The target was a secreted protein from Paracoccaceae.

Target sequence: MWKAPIAAALAALLFSPAHAADWISEDGFVVHQTGPASFEVPWRGRSAVRDFWCAAGSYVRYELNLPGTTRVYRTSAVPRRSGQAMRFSLSPANAQPTGLAVIGSPKGLRAAHAVTFCDR

Starting minibinder sequence: MKNYNATVIFPNADDSERADVLLMEVDDVADREEAYRYVLRELKEHGYDSPKHLNARQISLVEFKQ

Modelled complex:
Amino acid sequence: MWKAPIAAALAALLFSPAHAADWISEDGFVVHQTGPASFEVPWRGRSAVRDFWCAAGSYVRYELNLPGTTRVYRTSAVPRRSGQAMRFSLSPANAQPTGLAVIGSPKGLRAAHAVTFCDR
Amino acid sequence: MKNYNATVIFPNADDSERADVLLMEVDDVADREEAYRYVLRELKEHGYDSPKHLNARQISLVEFKQ
Repeated sequence: MWKAPIAAALAALLFSPAHAADWISEDGFVVHQTGPASFEVPWRGRSAVRDFWCAAGSYVRYELNLPGTTRVYRTSAVPRRSGQAMRFSLSPANAQPTGLAVIGSPKGLRAAHAVTFCDR
Repeated sequence: MKNYNATVIFPNADDSERADVLLMEVDDVADREEAYRYVLRELKEHGYDSPKHLNARQISLVEFKQ
């Protein structure tokens, strides 16, 4: 009777790839999910701050399927030391400066704005 | 009303560290011409109007929709 539902639920859990930690951007940056609303972009050599934001915005827009108005916050310290990943969150709680020049006061970037760095 | 993401590039600013890329959000404007005038005003008010800043300056305005 009830034993078959348990087996079906376990099988569904085994085939749930949405919790895989890694995504690869079109520019070849890897994005590691680090929590329900947090992720990081590892350093891959010659990377400008805007390249990390391109990867972050693309992840939020295209893997997470969130609107372009979604704010993405940097949570790793400025400046980034050579070899260190850049960390991000959808929550403003531990927001750091973006590492870019900004007029106005938003701590994060709109995902759509971050994606514009992928074109250059 | 419309909203724009603005990116300004100053390829001839002295800072080779690429502090020559500037971002701002331009919200609640009627059209792209109004957004552009707002960007120009903000650049002047924040001191981004020296000859090096103006030389080959690039302004990207991308309307975004919700």

All structures and binding outcomes described here were computational predictions, and none was measured experimentally.

In round 1, the swaps N5->Q and E25->Q sharply decreased the binder's predicted affinity for the target. N5, on the binder's first strand, had hydrogen-bonded to target R110 and rested against H113, while E25, on the second strand, had formed salt bridges with target R71 and R110. The variant could not be placed reliably on the target. Removing a negative charge beside these arginines was a plausible cause, although the longer amide at position 5 may also have contributed.

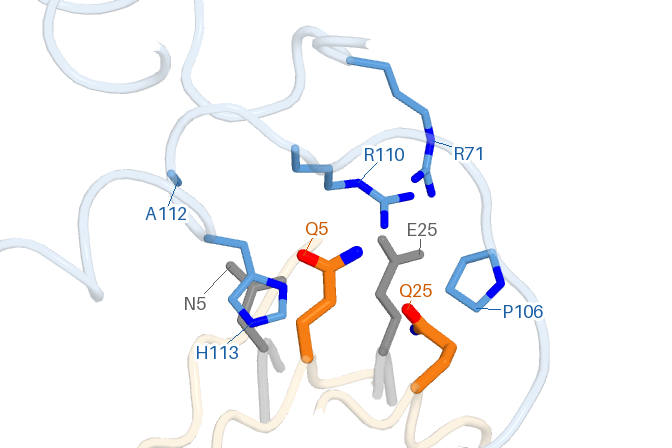
E25->Q and N5->Q are shown near target R71, R110 and H113, with old side chains in gray, new ones in orange and target residues in blue. In every panel, a dashed line is a polar contact in that particular model; the description keeps to bonds found in a majority of the models.

Carrying N5->Y and H46->E, the design of round 2 was predicted to be a far weaker binder than the parent sequence, still the starting design. No dependable complex emerged. Tyrosine may have been too bulky for the position beside target R110 and H113, or glutamate ill suited to the first helix, where binder H46 had lain against the nonpolar target I103.

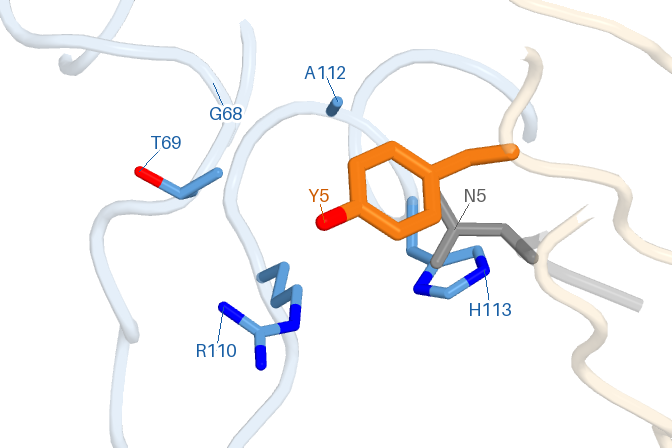
N5->Y is shown with target T69, R110, A112 and H113.

The L22->F and Q66->R variant of round 3 showed reduced binding in the prediction, and its position on the target was uncertain. Binder L22, on the second strand, had packed against target A101, V102 and I103, and the C-terminal Q66 had touched target T69. An aromatic ring might have crowded the former site, while an added positive charge might have been unwelcome near an arginine-rich surface.

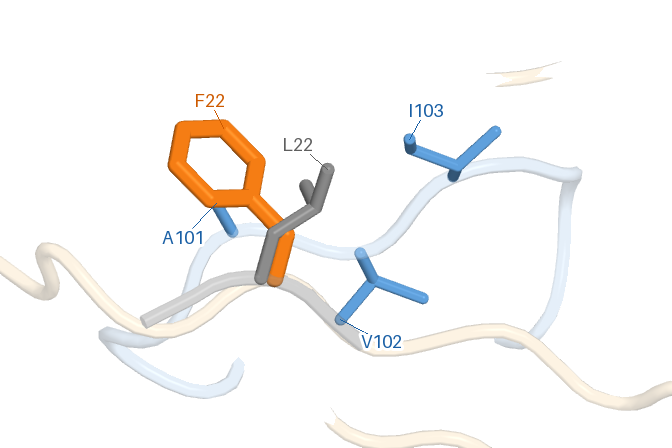
L22->F is shown beside target A101, V102 and I103.

Round 4 examined V62->D, and the computed result was a gain in binding over the parent sequence. On the binder's third strand, valine had made no persistent contact with the target, whereas aspartate lay against target T116. A negative charge may also have complemented the basic surface, although no salt bridge from D62 appeared. This variant became the parent sequence.

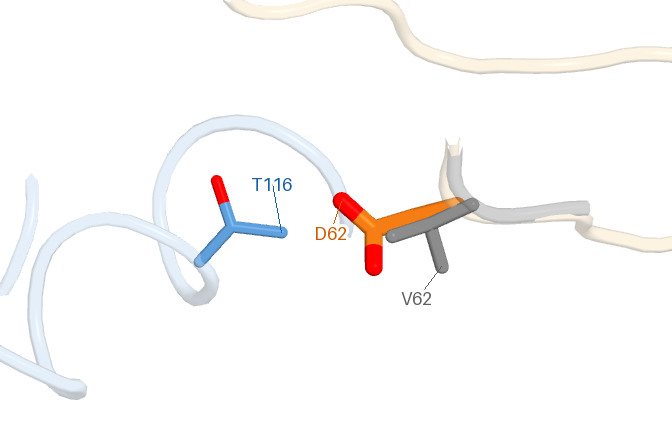
V62->D is shown next to target T116.

Following S60->E and F64->L in round 5, the binder was predicted to bind more strongly, and both swaps were carried forward. Serine at position 60 of the third strand had not engaged the target consistently, but glutamate formed a salt bridge with target R120. Leucine, in the binder's C-terminal loop, preserved the packing of phenylalanine against target T69 and R110. Binder E25 also gained contact with target P106, while D62 parted from T116 and Q66 from T69. The new ion pair offered a natural explanation, but neither swap was tested alone.

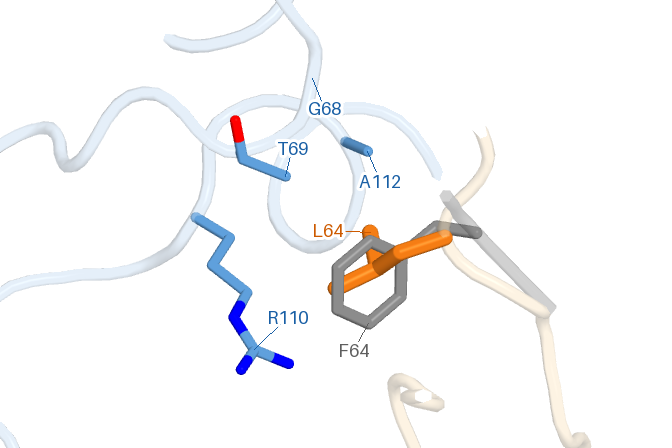
F64->L is shown with target G68, T69, R110 and A112.

In round 6, L22->M and L64->W greatly lowered the binder's modelled affinity, leaving no trustworthy binding arrangement. The leucines had rested against target A101 to I103 and against T69 and R110, respectively. Both replacements remained hydrophobic, so shape was the likelier difficulty, whether from the longer, flexible methionine or the broad tryptophan ring.

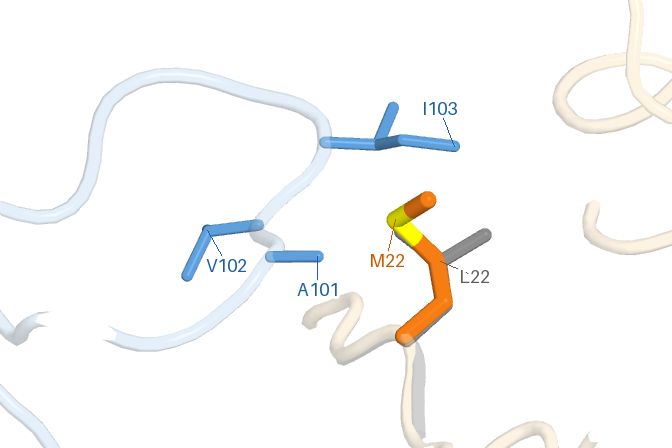
L22->M is shown beside target A101, V102 and I103.

With K44->A, the design of round 7 was expected to bind about as well as the parent sequence, which was retained. Neither lysine nor alanine at this position in the binder's first helix made lasting contact with the target. The contact between binder E25 and target P106 disappeared, suggesting that it mattered little.

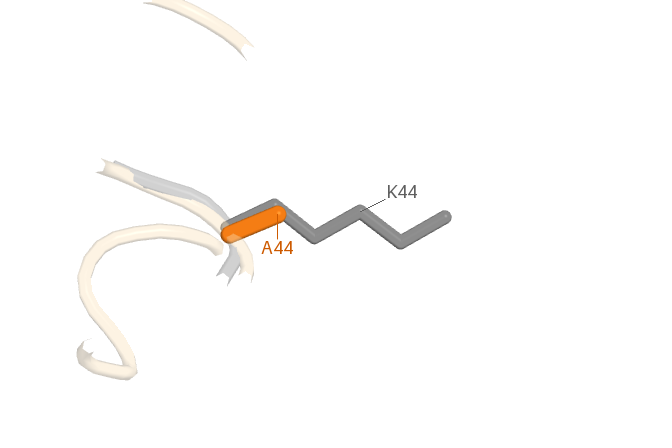
K44->A is shown, with no target residue close enough to be drawn.

Round 8 introduced H46->M and Y48->F, and the variant showed greatly reduced predicted binding. Binder H46 and the loop residue Y48 had both packed against target I103. Methionine maintained that contact, but phenylalanine did not. On the binder's second strand, contact with target V102 passed from L22 to L23, and E25 lost P106. The tyrosine hydroxyl may have helped hold its ring in place, although an effect of methionine could not be excluded.

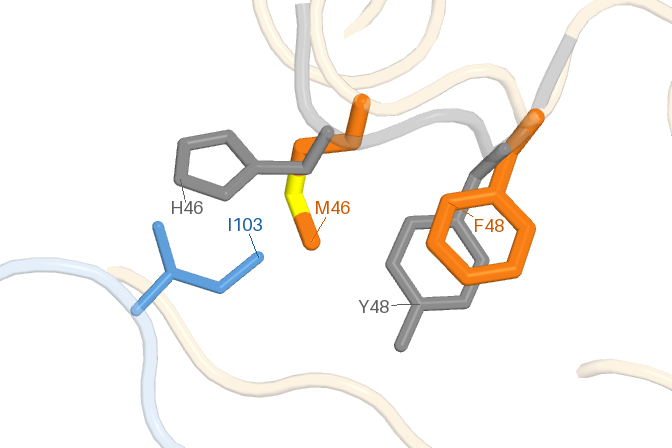
H46->M and Y48->F are shown with target I103.

When Y48->S was examined alone in round 9, the computed result was a loss of binding relative to the parent sequence. Serine kept a hydroxyl group but no longer reached target I103. Since phenylalanine had also lost this contact, the position appeared to need the whole tyrosine side chain, with both its ring and its polar tip.

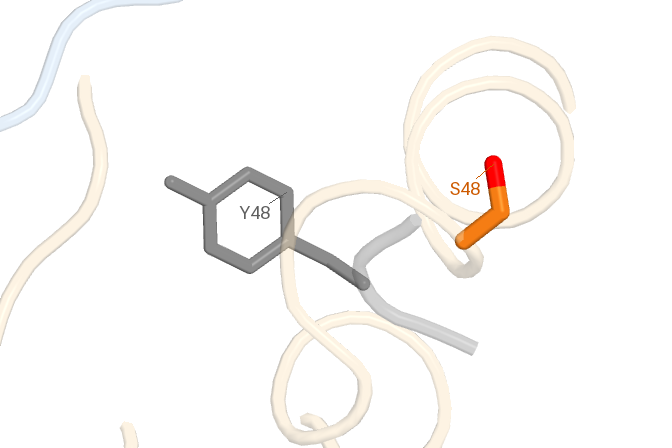
Y48->S is shown with the old binder laid onto the new pose and no target residue close enough to be drawn.

After L64->E in round 10, the binder was expected to bind more weakly. Glutamate still lay against target T69 and R110 and added a hydrogen bond to the T69 backbone, while binder E25 lost its contact with P106. No salt bridge formed between E64 and R110. The new bond may not have repaid the cost of partly burying a charge where leucine had provided nonpolar packing.

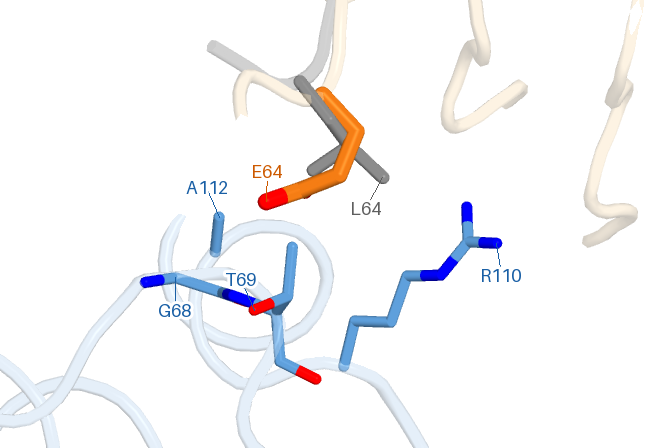
L64->E is shown with target G68, T69, R110 and A112.

In round 11, E60->K and L64->T decreased the binder's predicted affinity. Lysine gave up the salt bridge to target R120 and only grazed T116. Threonine packed against target R110 and hydrogen-bonded to it but lost T69, and binder V21 lost its contact with target F117. The charge reversal and the smaller, more polar residue at position 64 were both credible causes.

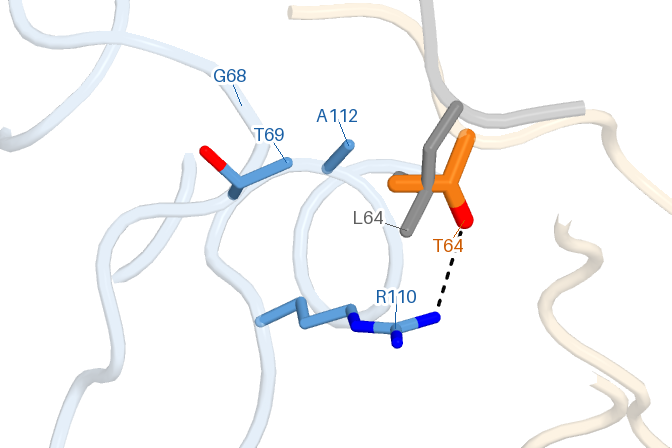
L64->T is shown with target G68, T69, R110 and A112.

Bearing L23->R and E60->D, the design of round 12 was predicted to be a much weaker binder than the parent sequence, and no credible complex was obtained. Binder L23 had nestled among target L100, L109, H113 and F117, its backbone hydrogen-bonded to those of A101 and I103 as in paired strands. A long, charged side chain in this largely hydrophobic site probably disturbed that arrangement. The shorter aspartate at position 60 may also have reached target R120 less easily.

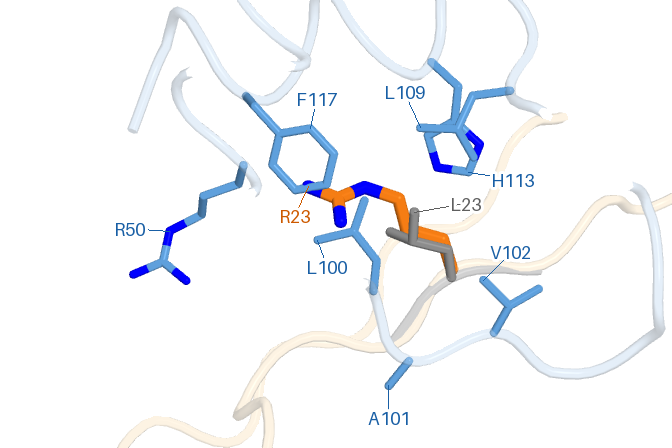
L23->R is shown with the variant laid onto the earlier design's pose, among target residues including L100, L109, H113 and F117.

The V21->I and L22->V variant of round 13 showed improved predicted binding and became the parent sequence. Isoleucine kept the contact with target F117 and extended to R50. Valine still packed against target A101 and I103 but no longer V102, and binder L23 lost contact with L100. The added reach at position 21 may have helped, as may the preference of beta-branched valine for a strand, but their contributions were not separated.

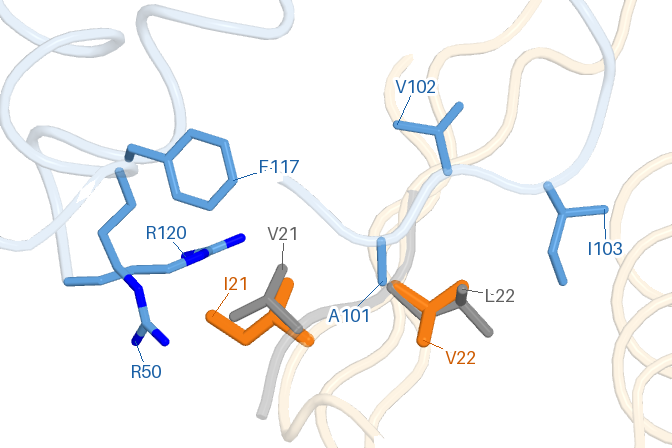
V21->I and L22->V are shown with target R50, A101, V102, I103, F117 and R120.

Round 14 examined A6->L and L64->D, for which the computed result was a large loss of binding, with no reliable placement on the target. Binder A6, on the first strand, had hydrogen-bonded through its backbone to target H113, and a larger side chain could have displaced this strand. Aspartate replaced the leucine lying against target R110, which recalled the predicted weakening with glutamate there, though either swap could have been responsible.

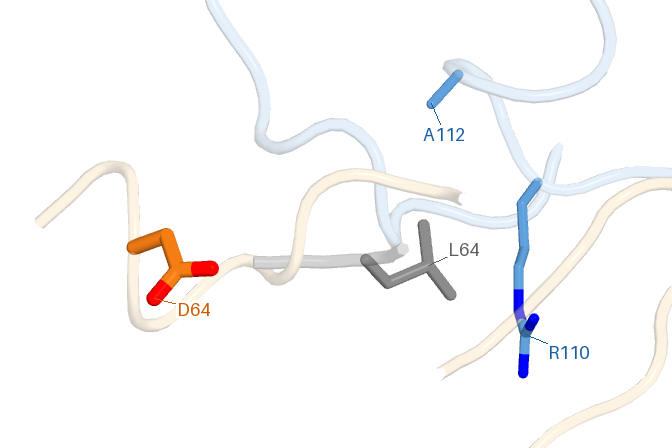
L64->D is shown near target R110 and A112, with the variant laid onto the earlier design's pose.

Following E42->K in round 15, the binder was predicted to bind about as strongly as before, and the swap was not retained. Both glutamate and lysine packed against target I103 from the binder's first helix. The contact probably depended on the aliphatic portion common to both side chains, which would explain why reversing the charge mattered so little.

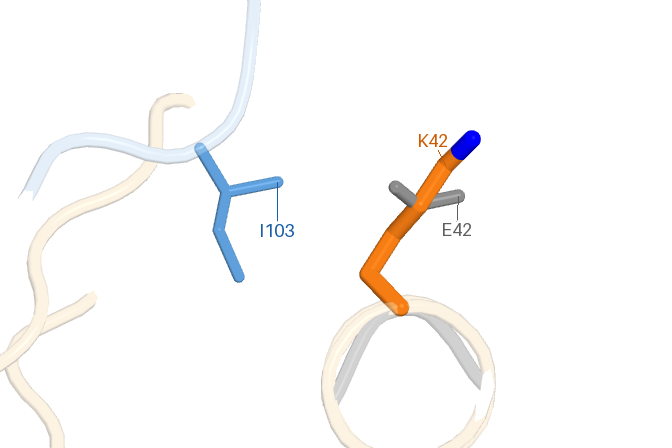
E42->K is shown beside target I103.

In round 16, H46->N and N55->K did not appreciably alter the binder's modelled affinity, and the parent sequence was kept. Asparagine preserved the contact with target I103, and binder loop position 55 made no sustained target contact with either residue. Binder Q66 regained target T69 without evident benefit. Histidine thus appeared dispensable at position 46, at least in this pairing.

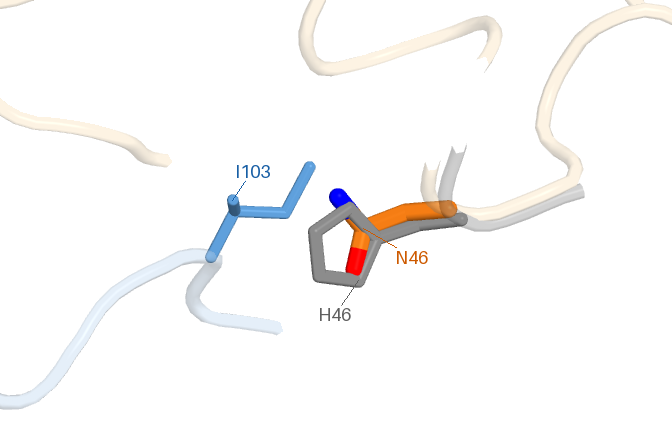
H46->N is shown beside target I103.

The best design overall was that of round 13, which combined V21->I, L22->V, S60->E, V62->D and F64->L. It was predicted to bind far better than the starting design, through a confidently modelled interface.

Final sequence: MKNYNATVIFPNADDSERADIVLMEVDDVADREEAYRYVLRELKEHGYDSPKHLNARQIELDELKQ

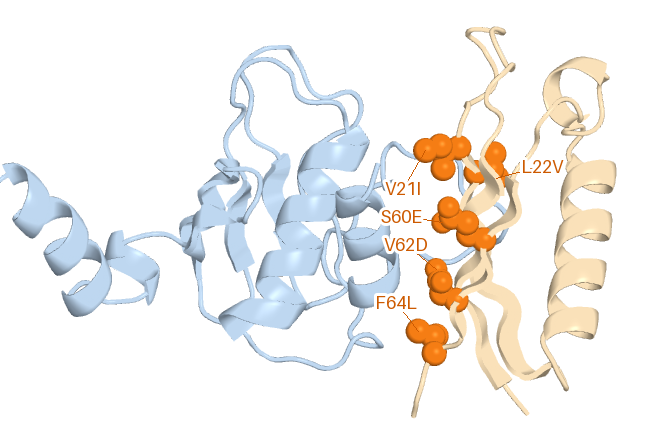
The whole final complex is shown with the target in pale blue, the binder in pale orange and side chains that differ from the start as orange spheres.

Taken together, the predictions favored a binder whose second strand paired with the target backbone at A101 and I103 and presented compact hydrophobic side chains. These were I21 against target R50 and F117, V22 against A101 and I103, and L23 against L109, H113 and F117. Target I103 was further covered by binder M24 and by positions 42, 46 and 48, of which 48 favored tyrosine, while 42 and 46 tolerated lysine and asparagine, respectively. The small binder residues N5, A6 and T7 supplied hydrogen bonds to target R110 and H113.

Around this core, the predictions favored acidic residues facing the target's arginines, with binder D20 paired to R50, E25 to R71 and R110, D27 to R110, and E60 to R120. Aspartate was also preferred to valine at position 62, but position 64 fared best with nonpolar leucine. The clearest swaps to avoid were serine at 48 and glutamate at 64, each of which weakened predicted binding alone. Evidence from paired swaps also argued against larger residues at 5 and 6, phenylalanine or methionine at 22, arginine at 23, phenylalanine at 48, tryptophan or small polar residues at 64, and loss of the negative charge at 25 or 60.